User: What is the target, and where does the binder sit on it?

Reply: It is an RNA 2',3'-cyclic phosphodiesterase from Bacteroidales. The site spans several strands and nearby loops, mixing charged side chains, many of them basic, with nonpolar ones.

User: Here is the target sequence: MKRTFIAIKILPRESMVEIFNHFREDLSREKIKWVDPESMHITLCFLGDTNEDKIPGLKDEIEKAVSFFPPLKLTFHGCGIFRNFRDPRVIWFGLEKNELLKDLKKSLDNTIEPFGFIPDKREFRPHLTMARIKWIRDISVLEDLIDAYKDEPVLVSEISEVIFYESILKPDGPVYIPLLKATLEGLALKM

The starting design is a 90-residue minibinder: SALEEFERLVREVIRTGSEESRKALRDLLEERYPEAPQQEIERVIALLVKLGGKVSEEDIERLLETYEEADPEDAAYEMILILREVLRRQ

Backbone model:
Amino acid sequence: MKRTFIAIKILPRESMVEIFNHFREDLSREKIKWVDPESMHITLCFLGDTNEDKIPGLKDEIEKAVSFFPPLKLTFHGCGIFRNFRDPRVIWFGLEKNELLKDLKKSLDNTIEPFGFIPDKREFRPHLTMARIKWIRDISVLEDLIDAYKDEPVLVSEISEVIFYESILKPDGPVYIPLLKATLEGLALKM
Amino acid sequence: SALEEFERLVREVIRTGSEESRKALRDLLEERYPEAPQQEIERVIALLVKLGGKVSEEDIERLLETYEEADPEDAAYEMILILREVLRRQ
Repeated sequence: MKRTFIAIKILPRESMVEIFNHFREDLSREKIKWVDPESMHITLCFLGDTNEDKIPGLKDEIEKAVSFFPPLKLTFHGCGIFRNFRDPRVIWFGLEKNELLKDLKKSLDNTIEPFGFIPDKREFRPHLTMARIKWIRDISVLEDLIDAYKDEPVLVSEISEVIFYESILKPDGPVYIPLLKATLEGLALKM
Repeated sequence: SALEEFERLVREVIRTGSEESRKALRDLLEERYPEAPQQEIERVIALLVKLGGKVSEEDIERLLETYEEADPEDAAYEMILILREVLRRQ
């Protein structure tokens, strides 16, 4: 069994890095686990425990499904939290609505379902996690940071691939191993 | 407290397996772990129902520790690993 998921890797640049560092500096005394910038990603599908004999077939079908989509342009805007300031659990960078991303997500859900994976029933709310909160003593600092950045332009990313990952739980956190890097090869529609 | 409510719901699911207790535990876990995969949360609940009274006090203490200390993305999976160990001992 391998624990698997499908995601888009995001490498933070310029203002995204500056905002991330501002949050980390101002909240440095809180019980927060900051995401390693090299590990930042948007999860599209979570498969979970995956029998290893299904992996070759999944790789083939994921690669085919992804190949029909053109490269994506993802616009990150604003910062937010899950769930709310009374129970803050996750700090994230927001993603502007993107119909191609939504369609890609749906196509991947349809791709994995015949292999026995039930898509998550909750609404697809793509986001880029910067931190996971264990405990906050002074919520007002987090409130001020979110207010300062809630409408801030963050980053525009050009995306050319989707990655099928294995997640391995280690004492220091998960390690993500690419099983497949699928290229977005679709062509823009003719004008 | 949120930890006391988690323990209460775990014990209720173990004791009764009722739809009401399973739903309450599901809602609590989804609220606490908004990034946790739905299928992993459901597996925690299914294992608790399956094991029932075979979940020892020590196992419950490990689940409570995980609830408090695990990274939110991994917490449900860590609970699954604990409960699979209990199942293997059967």

How should I read the comparisons?

Reply: Every structure, and every gain, loss or lack of change, is a computational estimate rather than a measurement. Each candidate edits the binder and is compared with the parent, the best design so far.

User: Take Y33F. This loop tyrosine has no steady contact with the target.

Reply: The predicted effect is neutral. Phenylalanine makes no steady contact either, so the hydroxyl seems dispensable. The edit is not kept.

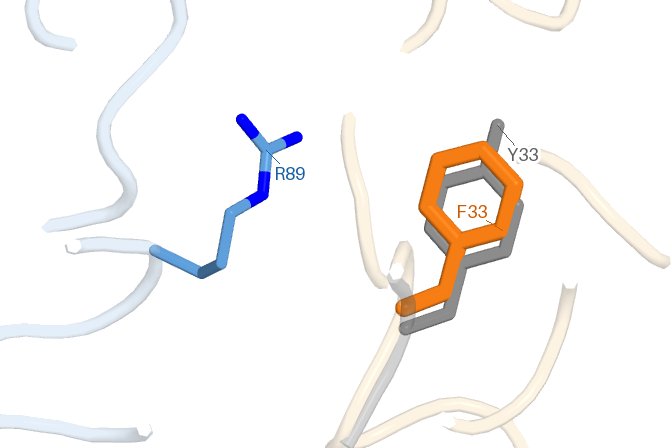
Y33F near target R89, with the old side chain gray, the new one orange and the target blue. Only one of the repeated predictions is pictured each time, with dashes for its possible hydrogen bonds; only those that persist from model to model count as bonds in the text.

User: What about Q39V? In helix 3, Q39 rests against target F46 and hydrogen-bonds to the backbone of F46 and L47.

Reply: It is predicted to strengthen binding, and becomes the parent. Valine only grazes those two residues, so contacts alone don't explain the gain. A small nonpolar group may suit this spot because it costs less to strip of water.

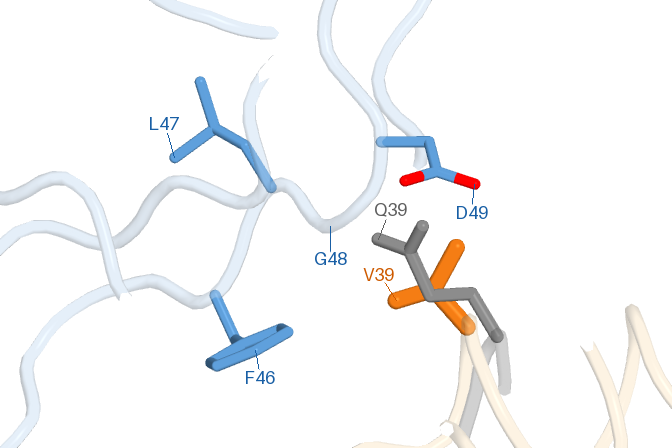
Q39V beside target F46, L47, G48 and D49.

User: Next is T16S/S56T/E69K/E78K. T16 and S56 have no lasting target contact, E69's backbone hydrogen-bonds to target K134, and E78 lies against target L169.

Reply: Predicted binding is about unchanged, so the parent stays. S16 and T56 remain uninvolved, K69 brushes K134, and K78 still meets L169, probably through the carbon stretch that lysine and glutamate share. Binder P34 also gains contact with target R83.

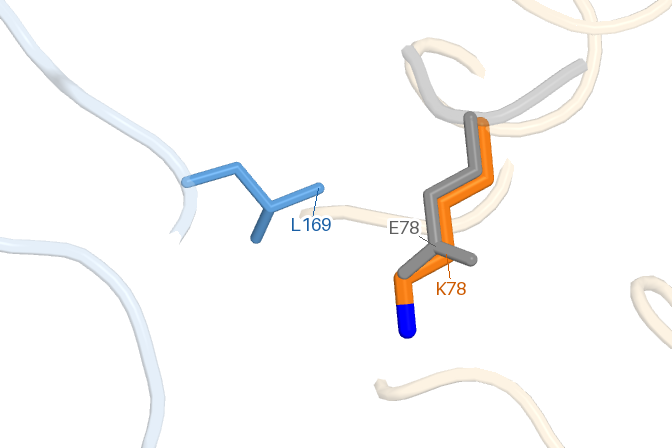
E78K beside target L169.

User: And P34D/E40Y/D74L/I80V? P34 sits against target F82 and R89. E40 and D74 both form salt bridges with target R3, and touch its F46 and L169 respectively. I80 has no steady contact.

Reply: This candidate is a far poorer predicted binder and is dropped. Its placement is too uncertain to read contacts from. Removing both acidic partners of R3 is a plausible cause, but no single edit can be blamed.

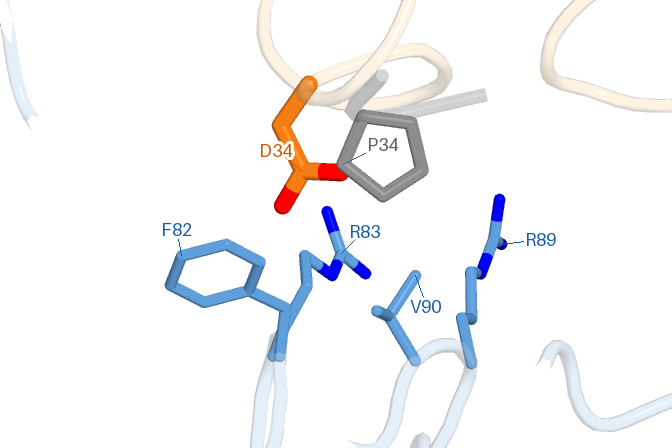
P34D with target F82, R83, R89 and V90.

User: How about E31D/Y33F/T66I/E73R? E31 touches target R83 and hydrogen-bonds to it through the backbone. Y33 and T66 have no regular partner, while loop residue E73 lies against target R132 in a salt bridge.

Reply: The set is superior by the score, and all four edits carry forward. D31 forms a salt bridge with R83, F33 skims target R89, and I66 stays uninvolved. R73 remains against R132 despite their like charges, and hydrogen-bonds to target H41, T43 and, through its backbone, R3. Target K134 trades a salt bridge with binder D71 for one with E69. The new polar contacts may help, but the credit belongs to the group.

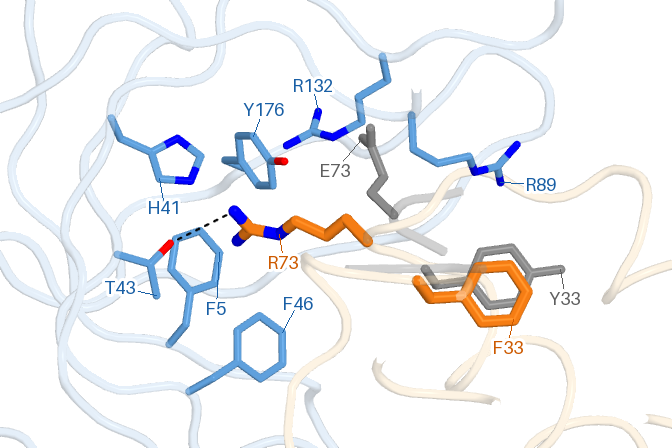
E73R and Y33F with target H41, T43, F46, R89 and R132.

User: What does A36R do? This loop alanine's backbone hydrogen-bonds to target R122.

Reply: It is predicted to diminish binding sharply and is discarded. The backbone bond survives, but arginine brings positive charge near target R3. Binder E69 loses its bridge to K134, and R73 its bond to T43. Bulk, perhaps aggravated by repulsion, may disturb the fit.

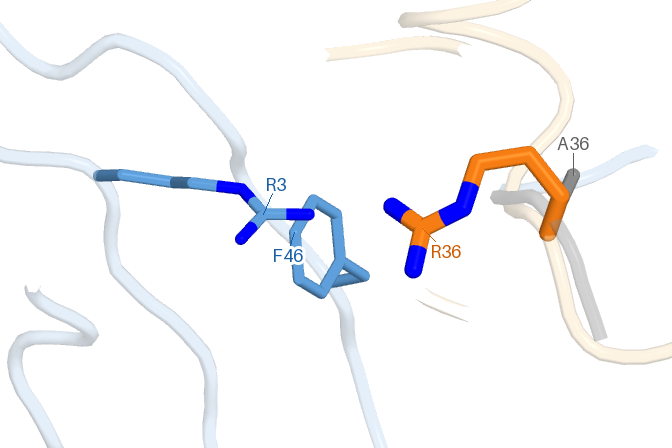
A36R near target R3 and F46.

User: Consider Y77H, in helix 5, where tyrosine rests on target R3 and L169.

Reply: The score is essentially level, so Y77 stays. Histidine touches the same pair, suggesting that a smaller ring can do this job.

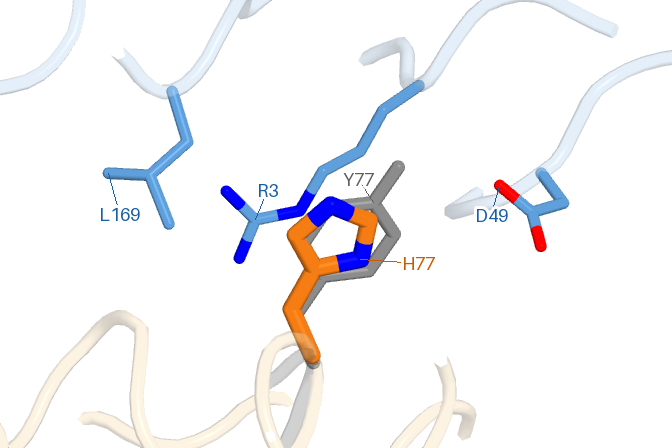
Y77H with target R3, D49 and L169.

User: And V39E? The valine lightly touches target F46, L47 and G48.

Reply: The predicted effect is negative, and valine stays. Glutamate only brushes G48, although a salt bridge appears between binder R43 and target D49. As with the original glutamine, a longer polar side chain seems less suited to this largely nonpolar patch.

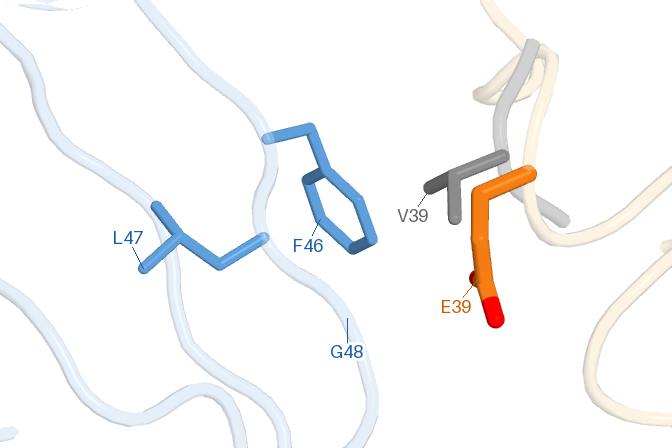
V39E beside target F46, L47 and G48.

User: What about D74F? In helix 5, D74 pairs with target R3 and touches target L169.

Reply: That candidate is far inferior by the score and is set aside. The ring contacts R3, L169 and target P174, but the salt bridge is gone, as is binder R73's bond to T43. Extra packing apparently cannot replace the charge pair.

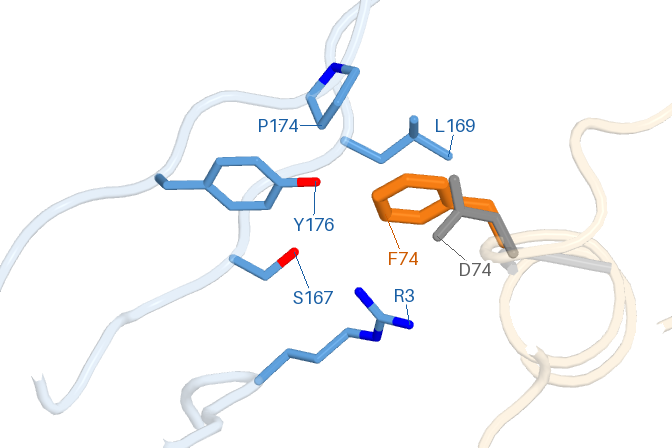
D74F with target R3, L169, P174 and Y176.

User: Then D74M, replacing that same partner of R3 and L169?

Reply: It is predicted to weaken binding, though less severely, so D74 remains. Methionine reaches the same three residues and likewise gives up the salt bridge. Binder R73 again loses T43, and binder R32 loses its backbone bond to target R89. Flexibility may make methionine easier to accommodate than a ring.

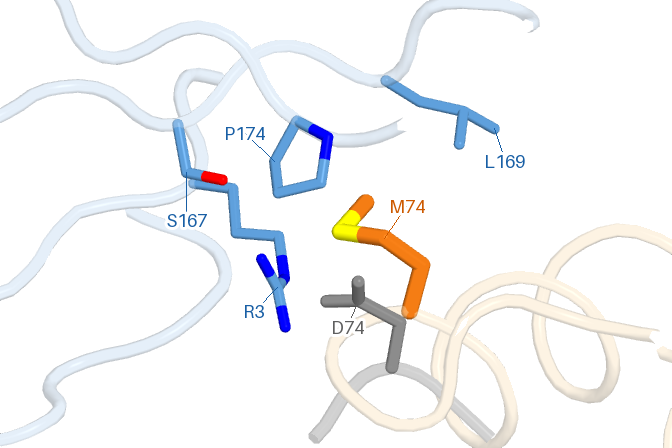
D74M with target R3, S167, L169 and P174.

User: Try E69Y. This helix 4 glutamate now has a salt bridge with target K134.

Reply: Predicted binding hardly moves, and the parent is retained. Tyrosine lies against K134 instead, so packing may compensate, or the bridge may contribute little.

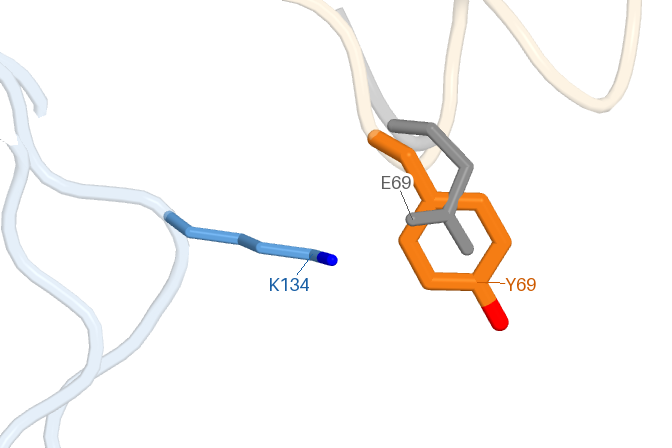
E69Y beside target K134.

User: What about A36E, at the alanine whose backbone bonds to target R122?

Reply: It is a poorer predicted binder, so alanine stays. The R122 bond persists, but binder R32 and R73 lose backbone bonds to target R89 and R3, and E69 loses its bridge, despite a few gains elsewhere. Since both charges fare badly here, size is a likely problem.

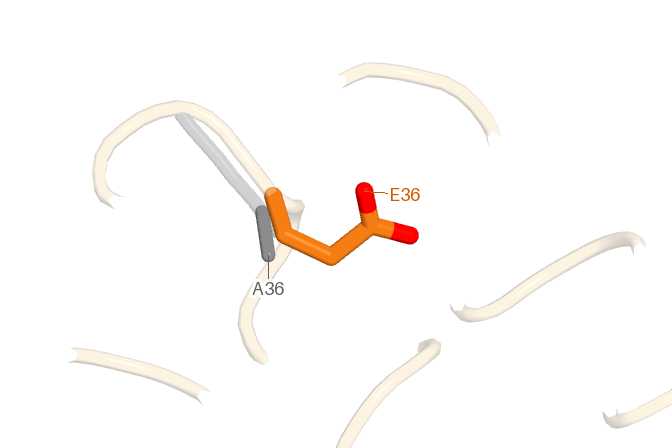
A36E, with no target residue near enough to be drawn.

User: Next is R73N. The arginine hydrogen-bonds to target H41, T43 and R3, and lies against R132.

Reply: The predicted effect is negative, and the edit is dropped. Asparagine keeps only the R132 contact. It seems to offer nothing in return for the lost bonds, though that doesn't establish which of them matter.

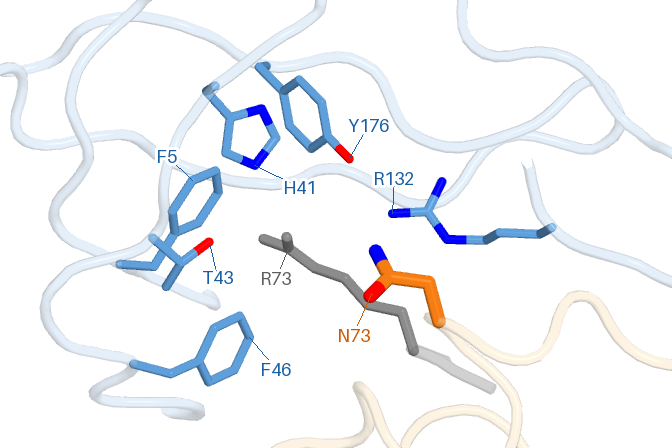
R73N with target H41, T43, F46 and R132.

User: And R73P, starting from those same arginine contacts?

Reply: It is about equal by the score, so R73 stays. Proline keeps the backbone bond to R3 and the contact with R132, while K134 switches back to binder D71. The H41 and T43 bonds therefore look replaceable, perhaps because proline holds the loop in a useful shape.

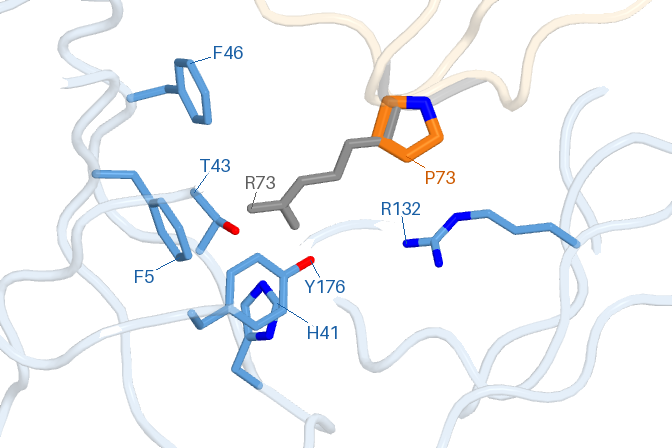
R73P with target H41, T43, F46 and R132.

User: What happens with A70G? This loop alanine only grazes target R89.

Reply: It is predicted to boost binding and becomes the parent. Glycine's backbone hydrogen-bonds to R89, plausibly because losing the methyl lets the loop bend or approach more closely. The gain comes despite lost packing of binder D31 on R83 and E35 on target T129, and the loss of R73's backbone bond to R3.

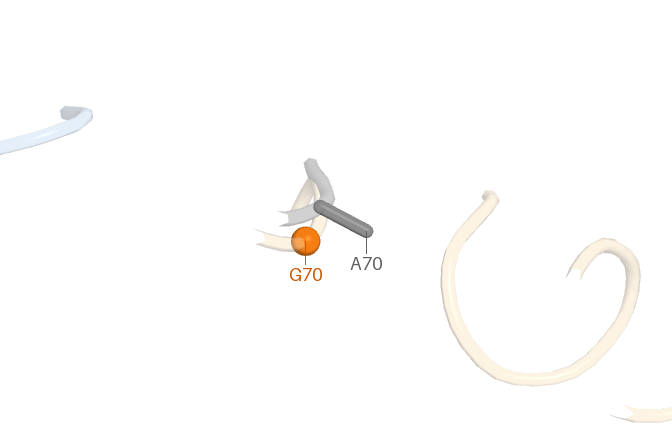
A70G, with no target residue close enough to appear.

User: How about R43E? Binder R43, in helix 3, has no steady target contact.

Reply: The predicted effect is negligible, and the edit is not adopted. Glutamate finds no partner either, which probably explains why reversing the charge is tolerated.

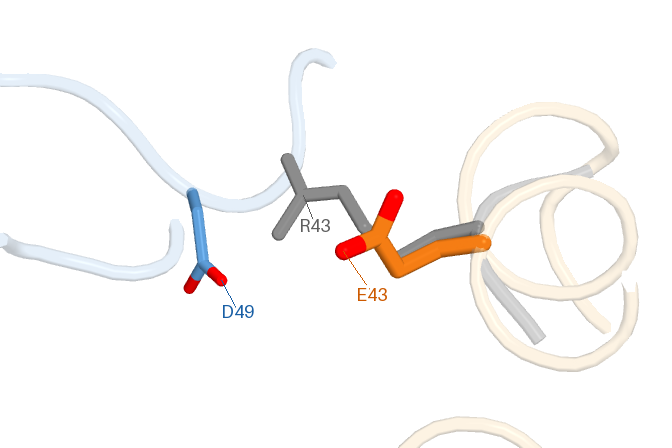
R43E near target D49.

User: And E40M? This helix 3 glutamate forms a salt bridge with target R3.

Reply: It is predicted to weaken binding greatly, so E40 stays. Methionine settles against target F46 but cannot pair with R3. Binder Q38, R73 and E78 also lose contacts with target D120, T43 and L169 respectively. As at position 74, R3 appears to need an acidic partner.

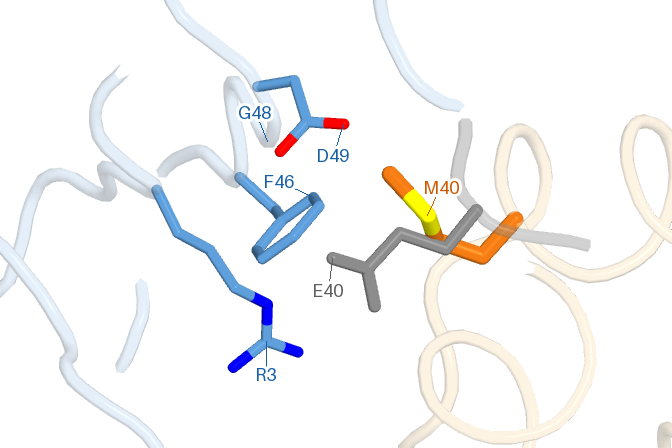
E40M with target R3, F46, G48 and D49.

User: What about E30A? In helix 2, E30 lies against target R122 in a salt bridge, and its backbone bonds to target R83.

Reply: Predicted binding is much the same, and the parent stands. Alanine only skims R122, while binder D31 regains its packing on R83. That may compensate, or the bridge may be worth little.

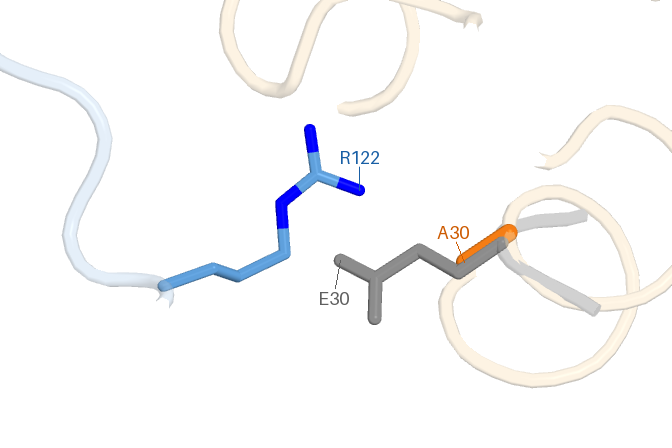
E30A beside target R122.

User: Which design is best overall?

Reply: The one carrying E31D/Y33F/Q39V/T66I/A70G/E73R. It is a far better predicted binder than the start, with a confidently modelled interface.

Its sequence is: SALEEFERLVREVIRTGSEESRKALRDLLEDRFPEAPQVEIERVIALLVKLGGKVSEEDIERLLEIYEEGDPRDAAYEMILILREVLRRQ

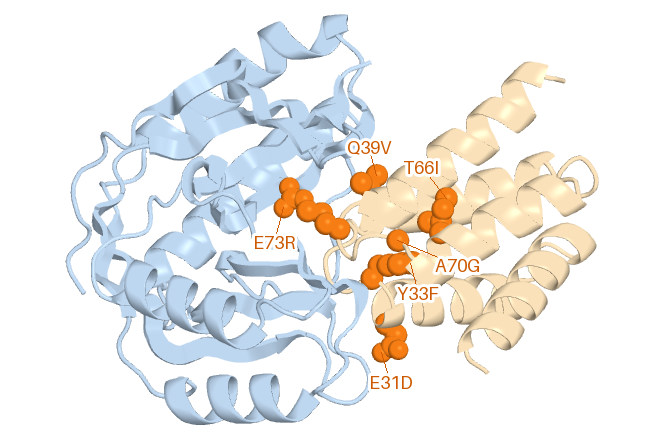
The final complex, with the target pale blue, the binder pale orange and side chains that differ from the start as orange spheres.

User: So what does this target want from a binder?

Reply: Above all, the predictions favor acidic residues at binder positions 40 and 74, both paired with target R3. They also favor small residues where the binder passes close: alanine at 36, valine at 39 beside target F46, and glycine at 70, whose backbone bonds to target R89.

Arginine or proline suits position 73, against target R132, and tyrosine or histidine suits 77, against R3 and L169. Binder P34 against target F82, P37 against F46, and E35 bonded to H127, T129 and R132 also support the modelled interface, though none is tested alone. Positions 30, 43 and 69 tolerate the changes tried, so not every salt bridge counts equally.

The predictions argue against trading either R3 salt bridge for nonpolar packing, placing long charged side chains at 36, or using glutamate at 39 or asparagine at 73.